Engineer: The target is a YlxR family protein from an Oscillospiraceae bacterium: MKPQRMCVVCREMKEKDQLVRVVKTKESVAIDPTLRASGRGAYVCKSAECIKNAQKRGALERSFSMKISPEIYSALEAMVSDAE

The starting nanobody, numbered sequentially, is: QVQLQESGGGLVQAGGSLRLSCAASGGTSSILWIAWFRQAPGKAREFAAGILWVGDITDYEDSVKGRFTISRDNAKNTMYLQMNSLKPEDTAVYYCAASVMYDLAIRRRTDFYDYWGKGTQVTVSS

A model of the two together, with the target as the first chain:
Amino acid sequence: MKPQRMCVVCREMKEKDQLVRVVKTKESVAIDPTLRASGRGAYVCKSAECIKNAQKRGALERSFSMKISPEIYSALEAMVSDAE
Amino acid sequence: QVQLQESGGGLVQAGGSLRLSCAASGGTSSILWIAWFRQAPGKAREFAAGILWVGDITDYEDSVKGRFTISRDNAKNTMYLQMNSLKPEDTAVYYCAASVMYDLAIRRRTDFYDYWGKGTQVTVSS
Repeated sequence: MKPQRMCVVCREMKEKDQLVRVVKTKESVAIDPTLRASGRGAYVCKSAECIKNAQKRGALERSFSMKISPEIYSALEAMVSDAE
Repeated sequence: QVQLQESGGGLVQAGGSLRLSCAASGGTSSILWIAWFRQAPGKAREFAAGILWVGDITDYEDSVKGRFTISRDNAKNTMYLQMNSLKPEDTAVYYCAASVMYDLAIRRRTDFYDYWGKGTQVTVSS
């Protein structure tokens, strides 16, 4: 059985290849598909719907207690548009 | 592992143009962000331009804005740097670099990048 993580938006458990990890490090927020960067991670489905809802609901902002640049959400959208 | 190979460097007169290419091979689907750095004689390697591997997000260092255009052709796994209105101060070894991560705050730092090419020389004569 492959390890699963919960999407912070839809709150469903998904296999890691269905999710993208966003990690908060000391002074930045990064998109980390390797799952190896140190820091607090939040997971979002590789889905345009979940990513748009993450932005609308401020899911990453709440997970990290900080403002999240719109460019992070744009990069996430670009990743799933290619993968779809 | 990802491998990067630069080409297109050479000697050009001031005001001229060059187009650099960076061919990526190996696990290229792992790349998120790819960029050009340059190192002038006696100076540190510095960010010039970067682009999201899939998508439209770009970043340009101020001294190259409006003169350089970064692009990519994912069918060929190749990134390009179109350099116009070249100046003698653009003379440098140009390096292609790629990261498996995307990070808005540190994407201009050399330690953000996982893979590097060997570089291609660009010389702009007066």

Analyst: Every structure and binding outcome here comes from computation, not experiment.

Engineer: The first step is G55W/D103S. The binder's G55 grazes target A78, while its D103 hydrogen-bonds to target S28 and rests on A30. Should I worry about binding?

Analyst: Yes, it is predicted to worsen sharply, and no reliable pose emerges. Tryptophan may crowd the helix, or serine may fall short of S28, but the two effects can't be separated.

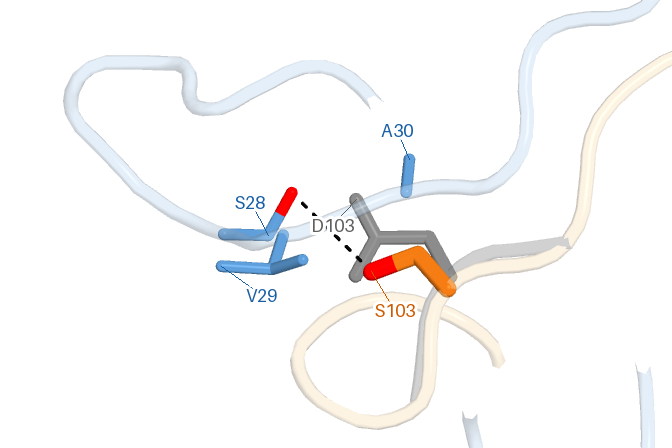
D103S near target S28, V29 and A30, with the old side chain gray, the new one orange and target residues blue. The close-ups each come from a single predicted structure, whose polar contacts are dashed; the text goes by what most predictions agree on, which may be fewer bonds.

Engineer: In CDR3, Y102 pairs its backbone with target I31, packs against I31, I72 and A75, and hydrogen-bonds to E71. What happens with Y102E?

Analyst: Binding likely drops steeply, leaving no trustworthy pose. Glutamate would bring negative charge to a largely nonpolar patch beside the acidic E71.

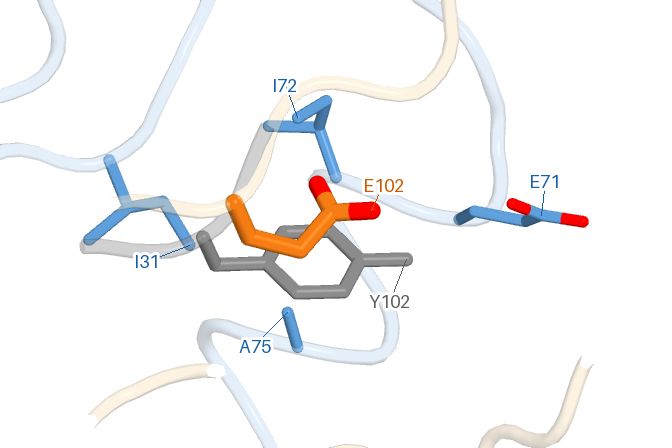
Y102E with target I31, E71, I72 and A75.

Engineer: How would V100T/M101I change engagement? V100 lies against target T34, and M101 against D32 and A37.

Analyst: Predicted engagement is about unchanged, so the reference, our best design so far, stays. Both new residues brush that target loop only lightly, while binder V54 picks up M79. This edge seems to tolerate modest substitutions.

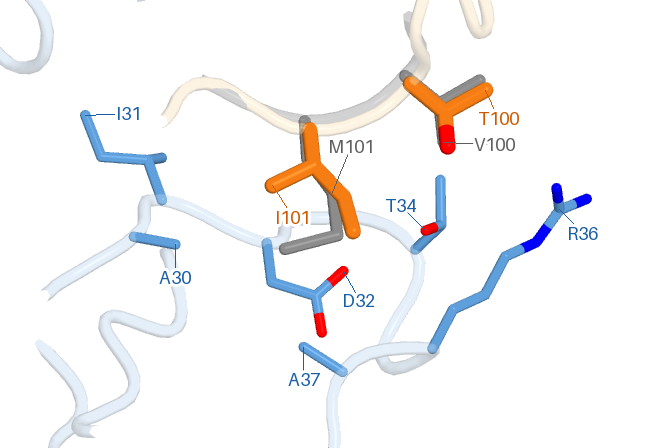
V100T/M101I with target A30, I31, D32, T34, R36 and A37.

Engineer: A105 skims target S28, and R107 forms a salt bridge with E71. Does A105L/R107E bind more poorly than the reference, as my colleague thinks?

Analyst: The prediction agrees: it is far poorer, with no dependable pose. Reversing the charge opposite E71 plausibly turns attraction into repulsion, though the bulkier leucine could contribute.

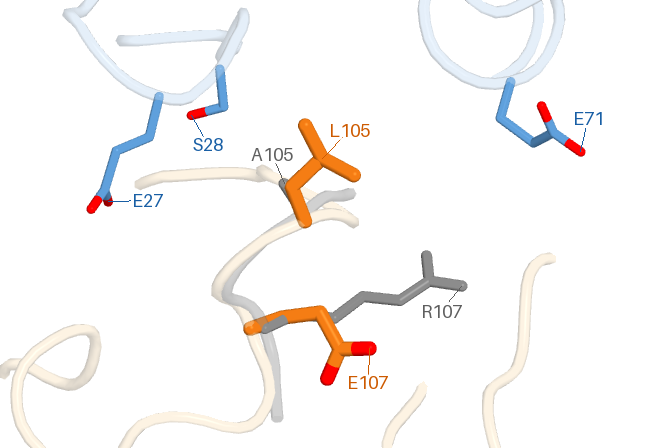
A105L/R107E with target E27, S28 and E71.

Engineer: Y102N replaces the ring lying on target I31, I72 and A75. Could that wreck binding?

Analyst: Yes, a large loss is predicted, and the binder finds no convincing placement. Asparagine is neutral, so charge alone can't explain the trouble here. Losing the broad nonpolar ring probably matters.

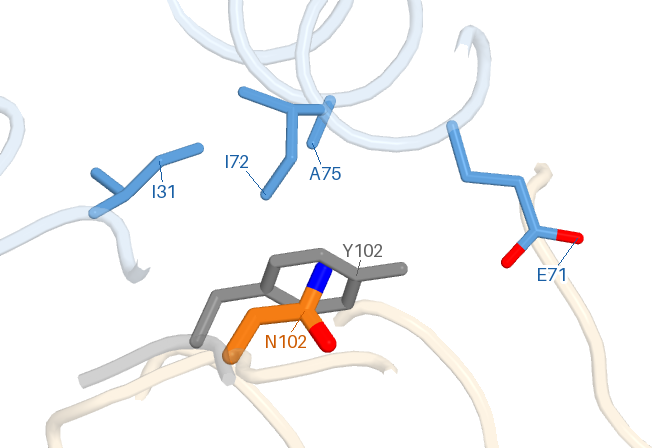
Y102N with target I31, E71, I72 and A75.

Engineer: That tyrosine also hydrogen-bonds to target E71. What happens with Y102K?

Analyst: Binding likely falls a long way, again without a credible pose. Lysine could in principle pair with E71, but a flexible, charged chain seems a poor substitute for a flat ring.

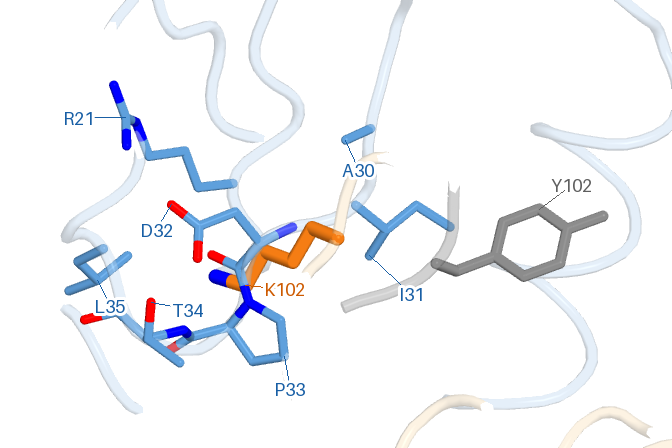
Y102K, laid onto the earlier design's pose, with target R21 and A30 through L35.

Engineer: In CDR2, L52 sits against target A75. How would L52R change engagement?

Analyst: It strengthens predicted engagement and becomes the reference. Arginine keeps the A75 contact and hydrogen-bonds to S74, which may explain the gain: its stem can pack while its tip reaches a polar partner. Elsewhere, binder V54 gains A78, I57 loses S74 and A75, and Y102 loses I72.

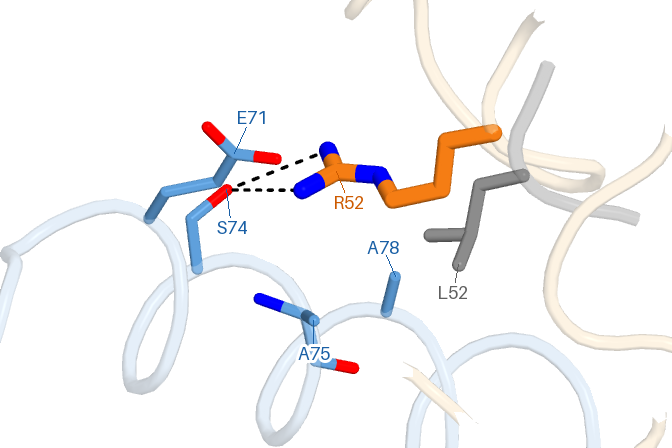
L52R with target E71, S74, A75 and A78.

Engineer: R107K alters the residue salt-bridged to target E71. Is my colleague right that it binds more poorly than the reference?

Analyst: Yes, far more poorly in the prediction. Lysine holds no stable contact with the target. Positive charge alone seems insufficient, and arginine's reach and forked tip may be what secures E71.

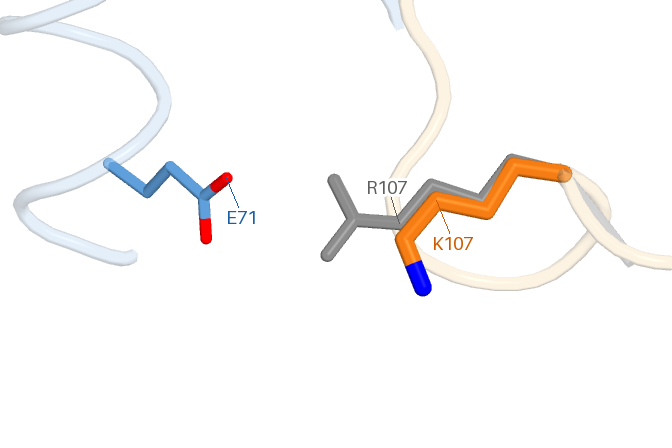
R107K with target E71.

Engineer: L104 now packs against target E71 and I72. Should L104H worry me?

Analyst: Yes, binding is predicted to weaken greatly. Histidine only brushes S69, E71 and I72. Its polar ring probably fits the start of this helix less well than an aliphatic side chain.

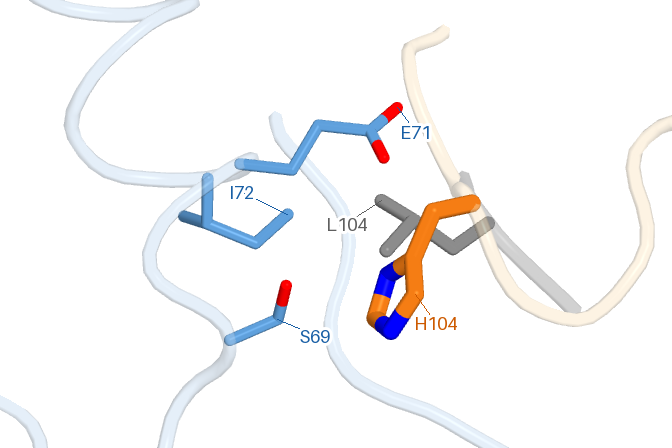
L104H with target S69, E71 and I72.

Engineer: What happens with V100P/Y102F? V100 contacts target T34, while Y102 pairs with I31, packs on I31, E71 and A75, and hydrogen-bonds to E71.

Analyst: Binding likely goes down sharply. Proline still meets T34. Phenylalanine keeps the backbone pairing and touches I31, I72 and A75, but gives up E71. The lost hydrogen bond or proline's constraint on the loop could be responsible.

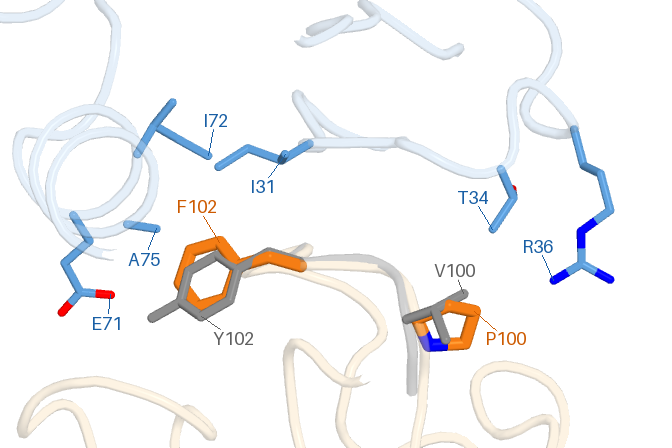
V100P/Y102F with target I31, T34, R36, E71, I72 and A75.

Engineer: How would S99A/L104P affect engagement? S99 has no lasting target contact, and L104 rests on E71 and I72.

Analyst: Modelled engagement strengthens, and both mutations join R52 in the reference. A99 stays off the target, P104 keeps both of leucine's partners, and binder L32 loses M79. The contacts don't explain the gain. Proline may steady the loop, but alanine could also help shape it.

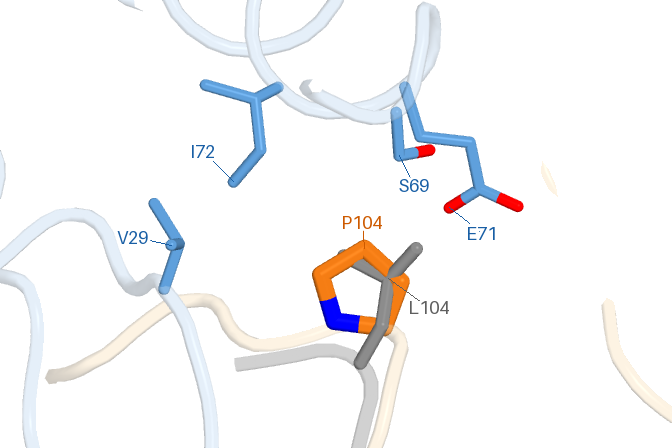
L104P with target V29, S69, E71 and I72.

Engineer: D103 hydrogen-bonds to target S28 and lies on A30, while I106 grazes S28. My colleague expects D103Y/I106L to bind more poorly than the reference. Does it?

Analyst: Yes, predicted binding is much weaker. Tyrosine keeps A30 but loses the hydrogen bond. L106 packs against E27 and S28, and binder V54 and F112 gain D82 and E27, respectively. The extra packing may not replace aspartate's polar link, though neither mutation is isolated.

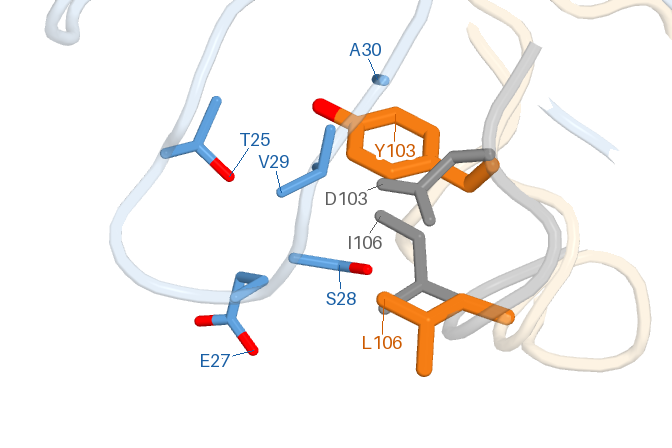
D103Y/I106L with target T25, E27, S28, V29 and A30.

Engineer: R52L/Y102F changes the arginine touching target S74 and A75, and the tyrosine touching I31, E71 and A75. Might that wreck binding?

Analyst: No, it should enhance it, and this becomes the reference. The side-chain hydrogen bonds to S74 and E71 disappear, but L52 keeps A75, and F102 retains its backbone pairing and packing while adding I72. Binder L32 gains I31 and M79, and V54 gains D82.

Fuller nonpolar packing may outweigh the lost bonds, although neither mutation earns the credit alone. The result also casts suspicion on V100P in the earlier pair, but the background has changed since.

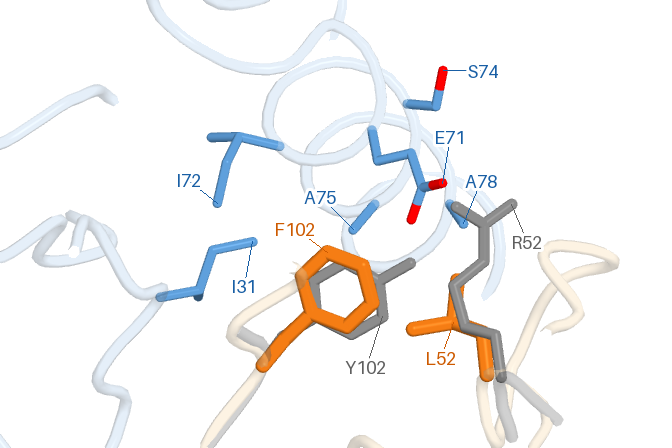
R52L/Y102F with target I31, E71, I72, S74, A75 and A78.

Engineer: What happens with I57P/F102H? I57 lies along target E71, S74 and A75, and F102 covers I31, E71, I72 and A75.

Analyst: Binding likely drops a great deal. Proline just skims S74. Histidine keeps the backbone pairing and packs against I31 and A75, but loses E71 and I72. Both positions surrender helix contact, so either could be responsible.

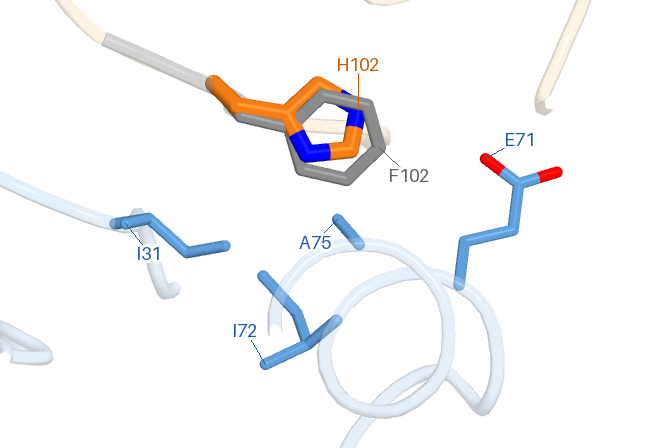
F102H with target I31, E71, I72 and A75.

Engineer: How would V100L/M101W change engagement? V100 still meets target T34, and M101 meets D32 and A37.

Analyst: It weakens predicted engagement. Leucine only grazes P33 and T34, while tryptophan lies against A30, D32 and R36. Binder D114 gains a salt bridge with R36, but I57 loses S74 and A75. Added bulk at this edge may tilt the binder off the helix.

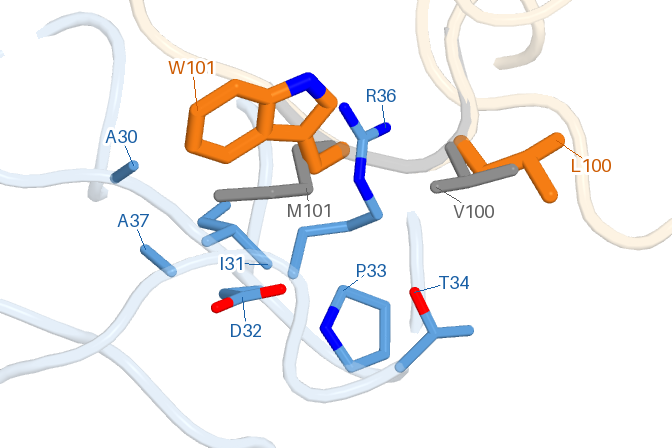
V100L/M101W with target A30, I31, D32, P33, T34, R36 and A37.

Engineer: V100T/D103F changes the valine on target T34 and the aspartate on S28 and A30. Is my colleague right to expect poorer binding than the reference?

Analyst: Yes, it is computed to be weaker. Threonine brushes P33 and T34, and phenylalanine packs against T25, S28 and A30 without the hydrogen bond. V100T was tolerated in an earlier pair, so losing aspartate is the likelier cause, though that remains an inference.

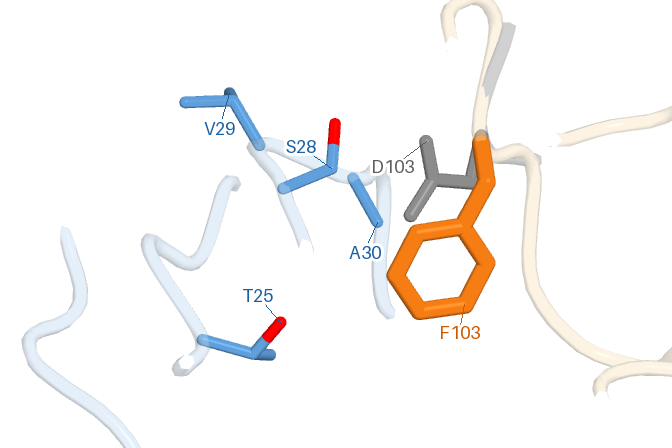
D103F with target T25, S28, V29 and A30.

Engineer: F102 packs against target I31, E71, I72 and A75, and I106 lightly touches S28. Should I worry about F102Y/I106V?

Analyst: Yes, binding is predicted to worsen greatly. Tyrosine keeps the backbone pairing and regains the E71 hydrogen bond but loses I72, while valine makes no steady contact. The hydroxyl may draw the ring away from I72, or the shorter valine may support the loop less well.

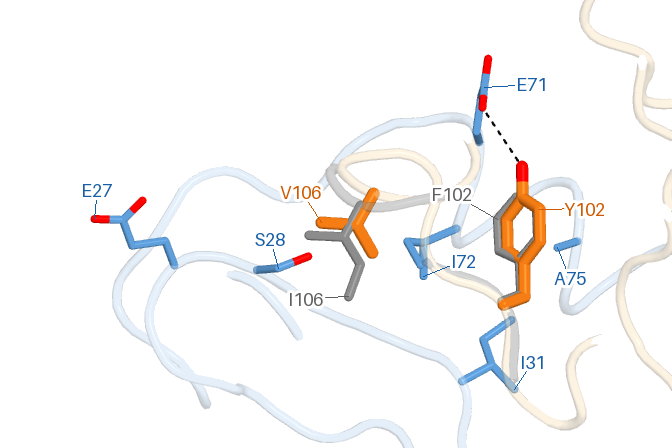
F102Y/I106V with target E27, S28, I31, E71, I72 and A75.

Engineer: Which design comes out best overall?

Analyst: The one carrying S99A/Y102F/L104P, with position 52 back to leucine. It is predicted to bind far better than the start, through a confidently modelled interface: QVQLQESGGGLVQAGGSLRLSCAASGGTSSILWIAWFRQAPGKAREFAAGILWVGDITDYEDSVKGRFTISRDNAKNTMYLQMNSLKPEDTAVYYCAAAVMFDPAIRRRTDFYDYWGKGTQVTVSS

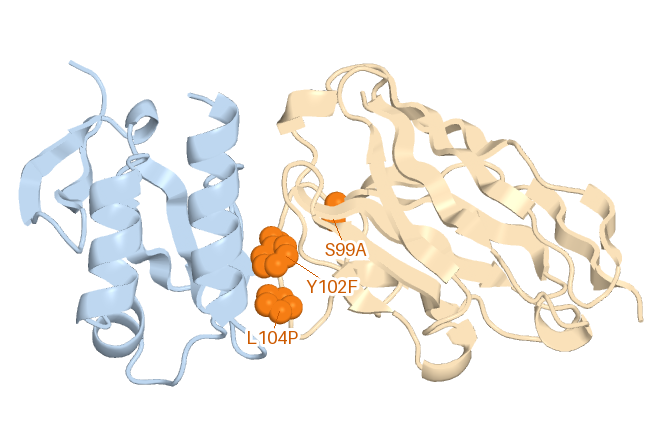
The final complex, with the target pale blue, the binder pale orange and side chains that differ from the start as orange spheres.

Engineer: What does this target want from a binder?

Analyst: The predictions favor an aromatic ring at binder position 102, phenylalanine in the best design, pairing its backbone with target I31 and packing between that strand and the helix at E71, I72 and A75. Around it, they favor aspartate at 103 for S28, proline or leucine at 104 against E71 and I72, and arginine at 107 for E71. Binder R109 also forms a salt bridge with target E27, though that position is never varied.

Binder L32, L52, V54 and I57 supply nonpolar packing, mostly along the helix, with arginine also workable at 52. Moderate-sized side chains suit 100 and 101.

The predictions disfavor glutamate, asparagine or lysine at 102, histidine at 104 and lysine at 107. Less certainly, since these mutations come in pairs, they argue against proline at 57 or 100, extra bulk at 100 and 101, and replacing D103.